Mutating a minibinder against a Novosphingobium DUF2147 domain-containing protein

Target sequence: MSLMGAAAATYAPASYAAGQSASEQAIGRWATPTKHGIVEIAPCGASICGRLVESDSIRANPAFADGKNKNPALRSRPLKGLTILQGFTRSTDGWEGGSIYNPEDGGTYKATITIADADTLKLKGCIVWPLCKTQTWKRLR

Starting binder sequence: DPFGLEGLSKEEQLITIEFHKIIRRLMVWKLEDELIELEASGKDDDETNKAIFIIEQDIEYLYNQLDQLNEMEEKLKQ

Predicted complex (target, then binder):
Amino acid sequence: MSLMGAAAATYAPASYAAGQSASEQAIGRWATPTKHGIVEIAPCGASICGRLVESDSIRANPAFADGKNKNPALRSRPLKGLTILQGFTRSTDGWEGGSIYNPEDGGTYKATITIADADTLKLKGCIVWPLCKTQTWKRLR
Amino acid sequence: DPFGLEGLSKEEQLITIEFHKIIRRLMVWKLEDELIELEASGKDDDETNKAIFIIEQDIEYLYNQLDQLNEMEEKLKQ
């Protein structure tokens, strides 16, 4: 039996990086370039979901709320653990057709995830086509 | 009337609000790139720290304007 065949959710993201498809390499913890954020990407049905684990606001107050959400009923929910990446479809280079939620402005943007290498994830978020920006996220070990 | 909404129809106000929101998001993107570059420089001198502080204040101001625009949009859609 291979190690890949025996694994339920394991601690060894680096062993996943070797010999894996680009879409499988999205799983793990990623540092964002702004707000010193950490996003944990994990399997989510046939897709992936990304949860916000840390940010400057969460470090200052672990109960920091999603206060800029456009739905008033959701404004009291905490940012810590909030699903901000969802709705993706697998692609050759990663994941496409999903969304990212930005708690800083309450906006949800169409998103594409591209795995550039084992430790580098490119997140492309669009306000409206063609107004898009790509961020580079670095894997945390 | 800081956003130029006075005298516009409801539909025109909503389009104008969306335009203002897009501009401010683009300005935030530009400022965030500058902040990332300054933080990556590794410098810890007074000039660099003042520049970081000013950029962070400008980003906060832009997000506050986005909050106002979202509130105006929400009220118009009621």

The target is a DUF2147 domain-containing protein from Novosphingobium, possibly a single domain of it, and the binder is a 78-residue minibinder. All structures and binding changes described here are computed, and none is confirmed by measurement.

The site combines strands bearing Tyr109, Ile127, Leu131, Cys132 and Lys133 with loops bearing Pro33, Thr34 and the charged Lys68, Lys70, Glu104 and Asp105. On the binder's first helix, Trp29 lies against target Ile127, Leu131, Cys132 and Lys133, Asp33 forms a salt bridge with that lysine, and Glu32 and Ile36 meet the Pro33–Thr34 loop. Binder Arg25 reaches target Asp105, Tyr109 and Ile127. On the second helix, Tyr63 rests on target Glu104 and Asp105, and Asp67 pairs with target Lys68. Each mutant is compared with the parent sequence, meaning the best design so far.

In the presence of Arg25 to His, predicted binding to the target appears greatly enhanced. The arginine forms a salt bridge with target Asp105 and a hydrogen bond to Tyr109, but also sits near the positive Lys70. Histidine gives up both polar links while staying against Tyr109 and Ile127. Target Lys70 no longer has a close positive neighbor in either position 25 or binder Lys21, and, among other shifts, binder Ile22 gains contact with target Leu131. Less repulsion and extra nonpolar contact may outweigh the lost bonds in this setting. The mutant becomes the parent sequence.

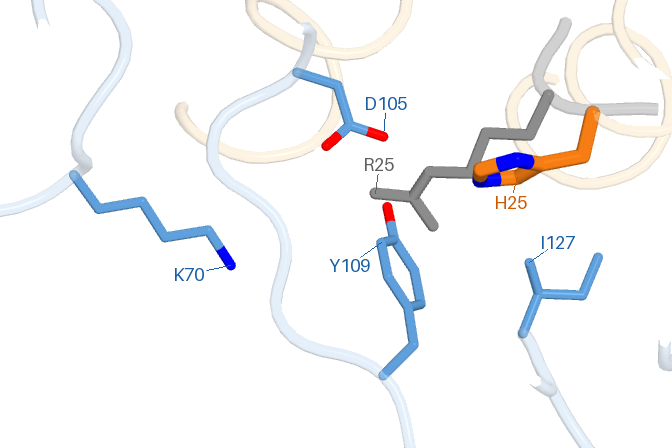
Arg25 to His with target Lys70, Asp105, Tyr109 and Ile127, showing the old side chain in gray, the new one in orange and target residues in blue. These views use one predicted model apiece and draw its polar contacts as dashes; the text counts only contacts that most of the models share.

The combination of His25 to Arg, Leu66 to Ile and Asp67 to Ala is a large predicted gain for binding. Arginine recovers its bonds to target Asp105 and Tyr109. On the second helix, Ile66 settles against Asp105, which leucine only grazed, and Ala67 keeps the contact with target Lys68. Better packing and the removal of an acid near the target's acidic loop are plausible benefits, but no single mutation can take the credit, and the result does not show that arginine beats histidine. All three are carried forward.

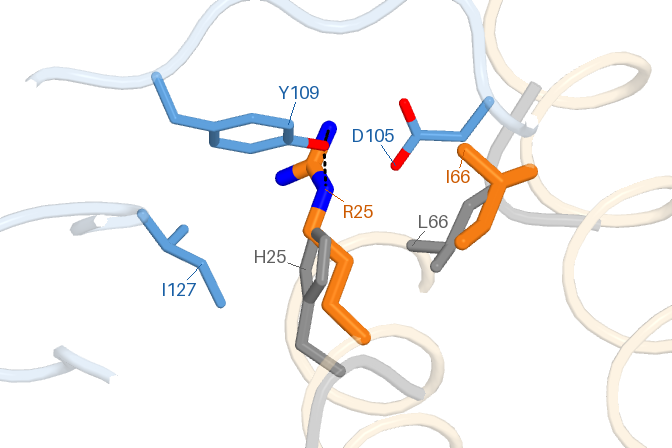
His25 to Arg and Leu66 to Ile with target Asp105, Tyr109 and Ile127.

Glu60 to Asp is likely, by prediction, neutral for binding relative to the parent sequence. The shorter acid on the second helix trades a salt bridge with target Lys68 for one with Lys35 and remains near the negative Glu104. The exchange seems an even one, and Glu60 stays.

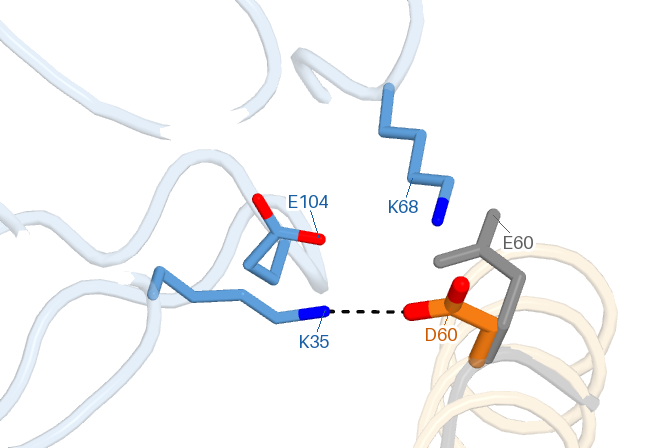
Glu60 to Asp with target Lys35, Lys68 and Glu104.

The variant with Arg25 to His and Phe53 to Ala should, as modelled, bind the target more tightly than the parent sequence. Histidine loses the salt bridge to target Asp105, but this time keeps the hydrogen bond to Tyr109 along with the packing on Tyr109 and Ile127. Once again binder Ile22 meets target Leu131, and binder Lys21 is no longer close to target Lys70. The repeated pattern suggests that histidine suits this spot. Position 53, on the second helix, has no lasting target contact as either residue, though an indirect contribution cannot be excluded. Both mutations enter the parent sequence.

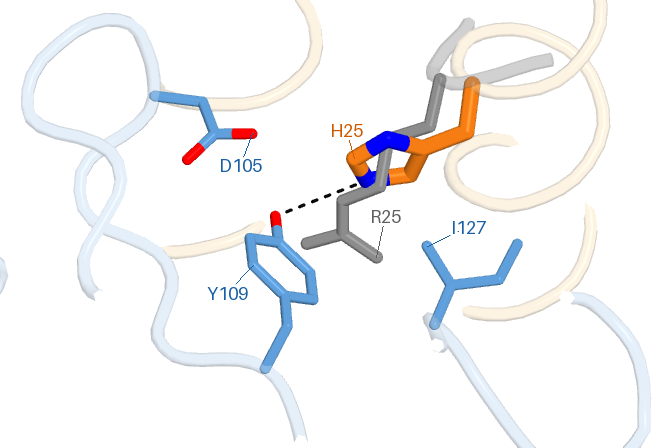
Arg25 to His with target Asp105, Tyr109 and Ile127.

The binder is next altered by Glu60 to Asp and Asn64 to Asp. Its predicted grip on the target is kept about as it was. Glu60 has no steady partner in this parent sequence, whereas Asp60 pairs with target Lys35 at the price of approaching Glu104. A helical turn away, position 64 loses its hydrogen bond to target Lys68. Gains and losses may cancel, and neither mutation is kept.

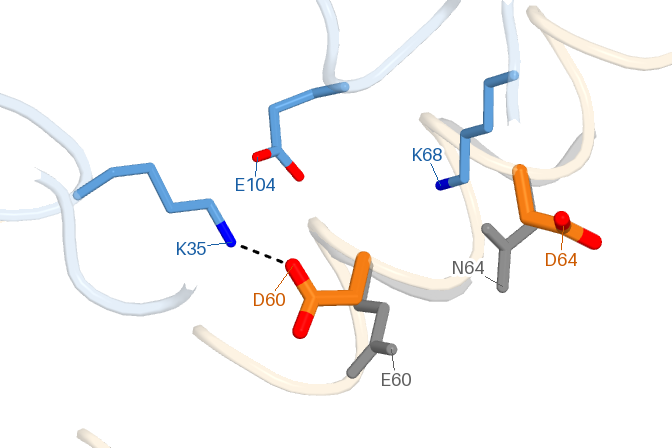
Glu60 to Asp and Asn64 to Asp with target Lys35, Lys68 and Glu104.

Carrying Tyr63 to Asn, the binder is essentially unchanged in predicted binding relative to the parent sequence. The small amide lies against target Glu104 and Asp105 as the ring did, and binder Glu74 picks up a salt bridge with target Lys70. This polar loop apparently does not require an aromatic partner. Tyr63 is retained.

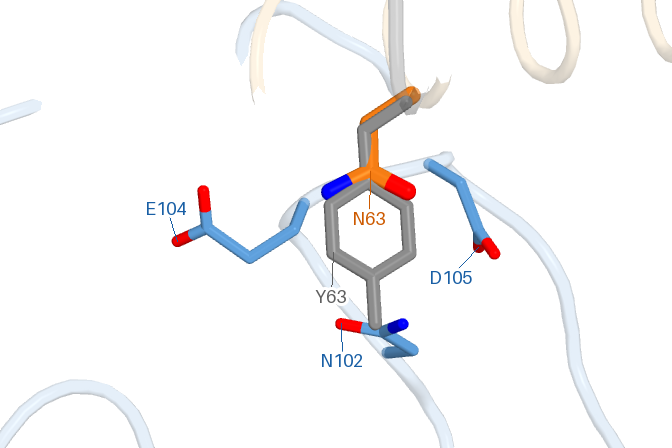
Tyr63 to Asn with target Asn102, Glu104 and Asp105.

In the presence of Ile36 to Phe and Glu71 to Asp, computed binding appears unaffected. Phenylalanine takes over the isoleucine's contact with target Pro33, and on the second helix Asp71 preserves the salt bridge with target Arg75. Each replacement keeps the relevant chemistry, nonpolar in one case and acidic in the other, which probably explains the tolerance. The parent sequence stands.

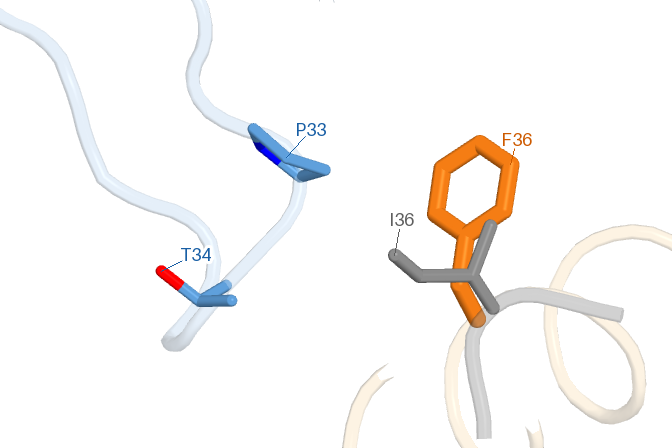
Ile36 to Phe with target Pro33 and Thr34.

Together, Glu32 to Thr, Asp33 to Trp and Glu74 to Tyr are a large predicted loss for binding. Thr32 no longer reaches target Thr34, and Trp33 forfeits the salt bridge with Lys133 without finding another partner. Binder Ile36 also leaves target Pro33, and binder Asn70 stops packing against target Lys70. Near the end of the second helix, Tyr74 does lie against target Lys70 and Asn71 and hydrogen-bonds to the latter. That seems too little to offset a weakened hold by the first helix, although the individual effects cannot be separated. The mutant is discarded.

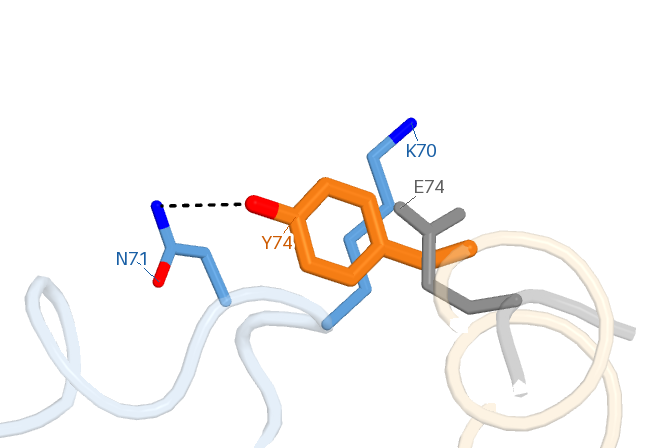
Glu74 to Tyr with target Lys70 and Asn71.

The set Asn64 to Leu, Ala67 to Asp and Glu71 to Leu is predicted, relative to the parent sequence, to be strongly detrimental to binding. Leucine side chains can supply neither the hydrogen bond to target Lys68 nor the salt bridge to Arg75. Where Ala67 fits against target Lys68 and Asp105, aspartate only brushes the lysine, perhaps because Asp105 repels it. Binder Ile22, His25 and Ile66 lose packing on target Leu131, Tyr109 and Asp105 respectively, though His25 gains a hydrogen bond to Asp105. The disturbance thus spans both helices, and none of these mutations is kept.

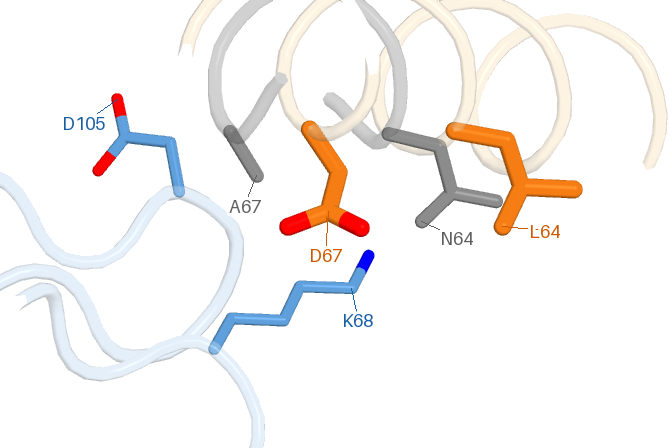
Ala67 to Asp and Asn64 to Leu with target Lys68 and Asp105.

The Met72 to Ile variant is expected to bind the target about as well as the parent sequence. Although this second-helix position adjoins Glu71, neither side chain makes a stable contact with the target, which fits the lack of effect. Met72 remains.

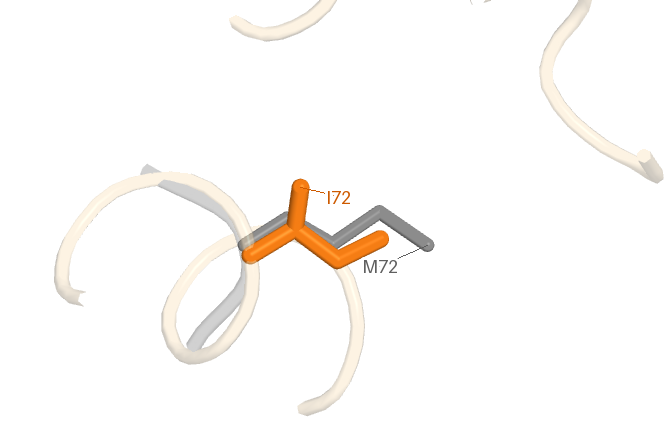
Met72 to Ile, with no target residue near enough to be drawn.

The binder is then altered by Asp33 to Thr. Its predicted grip on the target is thereby loosened. Threonine still hydrogen-bonds to target Lys133, but a neutral hydroxyl cannot reproduce a salt bridge, and a new pairing of binder Glu74 with target Lys70 does not make up the difference. Because this mutation comes alone, it is good evidence that aspartate matters here, most likely through its charge. Asp33 stays.

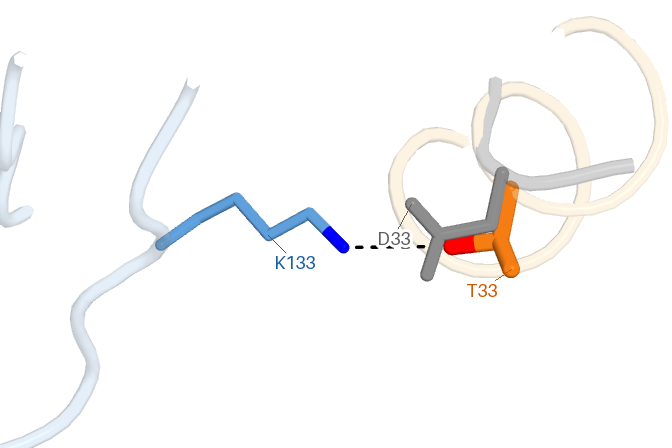
Asp33 to Thr with target Lys133.

Carrying Lys50 to Arg, Tyr63 to Asn and Asn64 to Asp, the binder is about unchanged from the parent sequence in computed binding. Position 50, on the second helix, does not engage the target either way. Asn63 maintains contact with target Glu104 and Asp105, while Asp64 turns the hydrogen bond with Lys68 into a salt bridge. Target Lys70 gains binder Glu74 as a partner but loses its packing with binder Asn70. New salt bridges may bring little here because charged groups must shed water to pair. The mutations are not adopted.

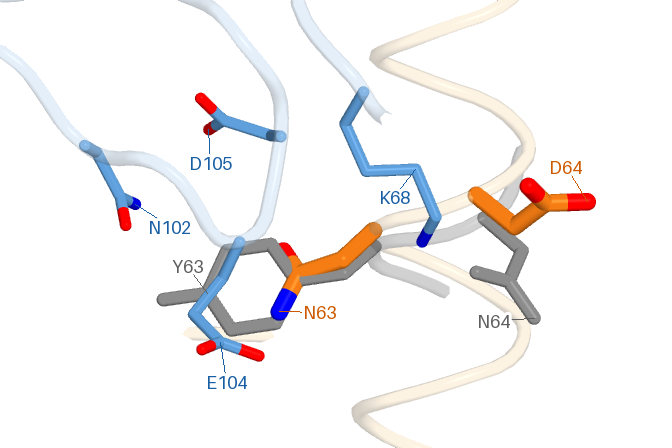
Tyr63 to Asn and Asn64 to Asp with target Lys68, Asn102, Glu104 and Asp105.

In the presence of just Tyr63 to Asn and Asn64 to Asp, predicted binding again appears unaffected. Asn63 rests on the same acidic loop, and Asp64 pairs with target Lys68. Comparison with the preceding mutant suggests that Arg50 masks neither a benefit nor a cost. The parent sequence is retained.

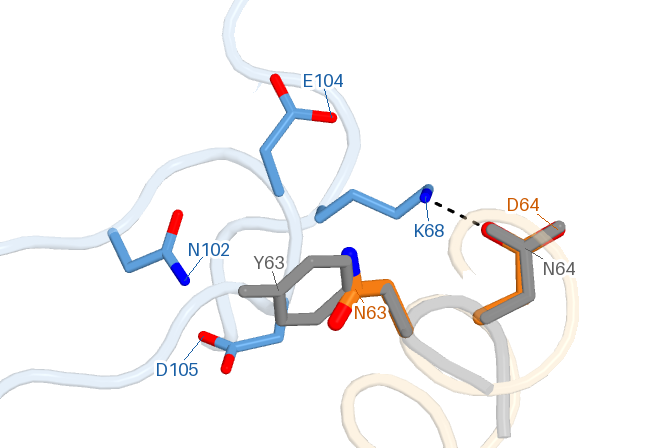
Tyr63 to Asn and Asn64 to Asp beside target Lys68, Asn102, Glu104 and Asp105.

The combination of Glu32 to Gln, Asp33 to Pro and Tyr63 to Lys is a large loss for modelled binding. The binder cannot be placed reliably on the target, so there are no new contacts to explain the result. In the parent sequence these positions meet target Thr34, Lys133 and the Glu104–Asp105 pair, respectively. Proline is a reasonable suspect, since it removes the acid facing Lys133 and tends to disrupt helices, but it is not tested alone. The mutant is dropped.

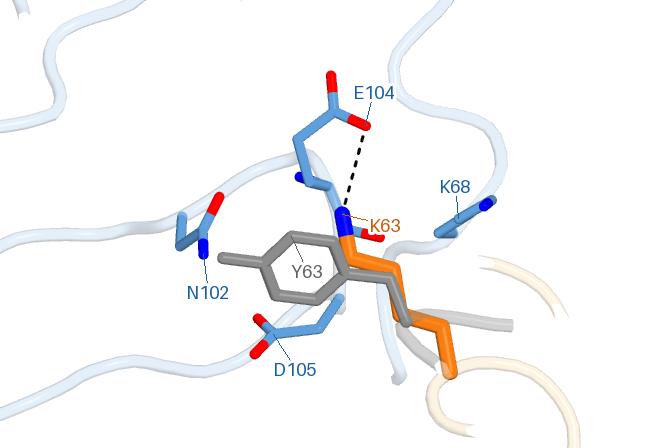
Tyr63 to Lys with target Lys68, Asn102, Glu104 and Asp105.

Phe19 to Tyr is likely, as computed, neutral for binding relative to the parent sequence. Neither ring at this first-helix position holds a contact with the target, so the added hydroxyl seems to have nothing to offer. Phe19 is kept.

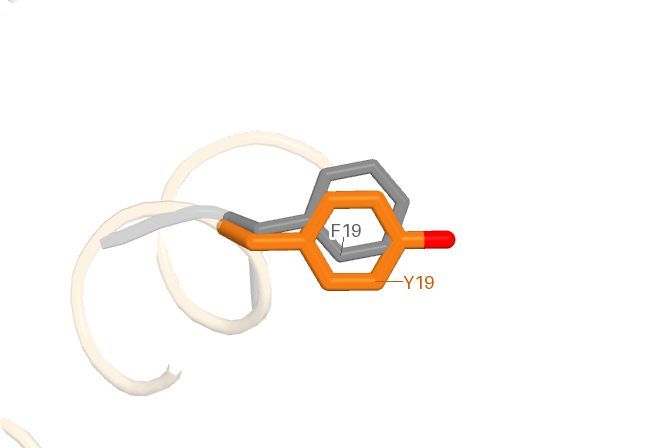
Phe19 to Tyr, with no target residue near enough to be drawn.

The Glu71 to Asp variant should, by prediction, bind about as well as the parent sequence. The salt bridge with target Arg75 survives the shortening, as it does when Ile36 to Phe accompanies it. The long, flexible arginine can presumably reach either acid. Glu71 remains.

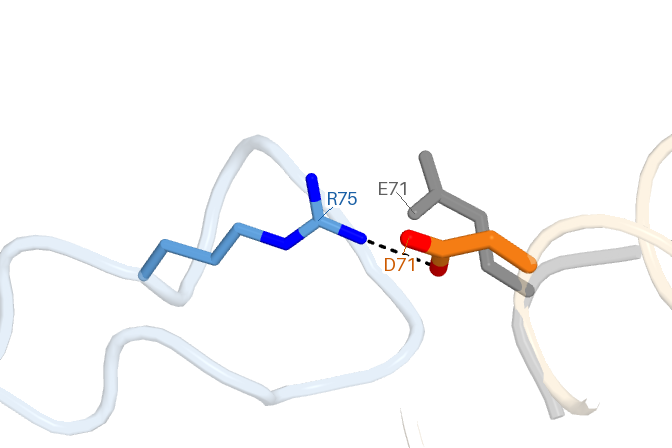
Glu71 to Asp with target Arg75.

The best design overall carries Arg25 to His, Phe53 to Ala, Leu66 to Ile and Asp67 to Ala. It is predicted to bind far better than the starting binder, and its interface is modelled with confidence.

Final binder sequence: DPFGLEGLSKEEQLITIEFHKIIRHLMVWKLEDELIELEASGKDDDETNKAIAIIEQDIEYLYNQIAQLNEMEEKLKQ

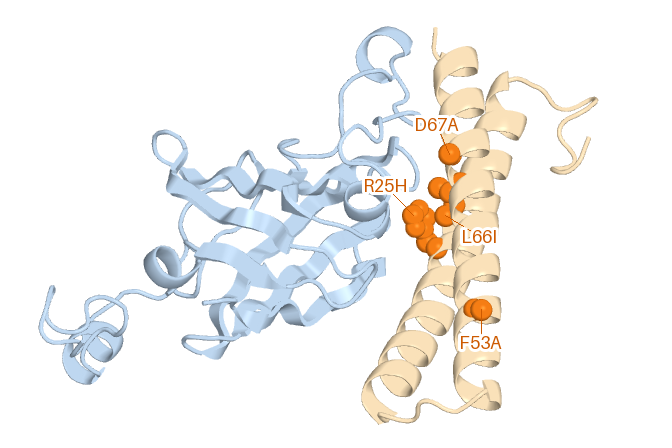
The whole final complex, with the target in pale blue, the binder in pale orange and the side chains that differ from the start as orange spheres.

Against this target, the predictions favor a first helix that covers the nonpolar strand surface. Binder Ile22 sits on target Ile127, Val128 and Leu131, and Trp29 spans Ile127, Leu131, Cys132 and Lys133, though neither binder residue is tested by mutation. Histidine appears preferable to arginine at position 25, facing target Tyr109 and Ile127, and position 33 favors aspartate opposite target Lys133. Binder Glu32 rests on target Thr34, while either isoleucine or phenylalanine at 36 can cover Pro33.

Along the second helix, the predictions favor Ile66 and a small, uncharged Ala67, as a pair, against target Asp105. They also favor a polar residue at 64 facing target Lys68 and an acid of either length at 71 facing Arg75. Binder Asn70 hydrogen-bonds to the backbone of target Asp105, and position 63 accepts tyrosine or asparagine. Extra salt bridges and conservative changes away from the interface bring no clear predicted benefit. The clearest thing to avoid is losing the charge at position 33. On the evidence of combined mutants, the predictions also disfavor tryptophan or proline there, an acid at 67, and leucines in place of the polar residues at 64 and 71.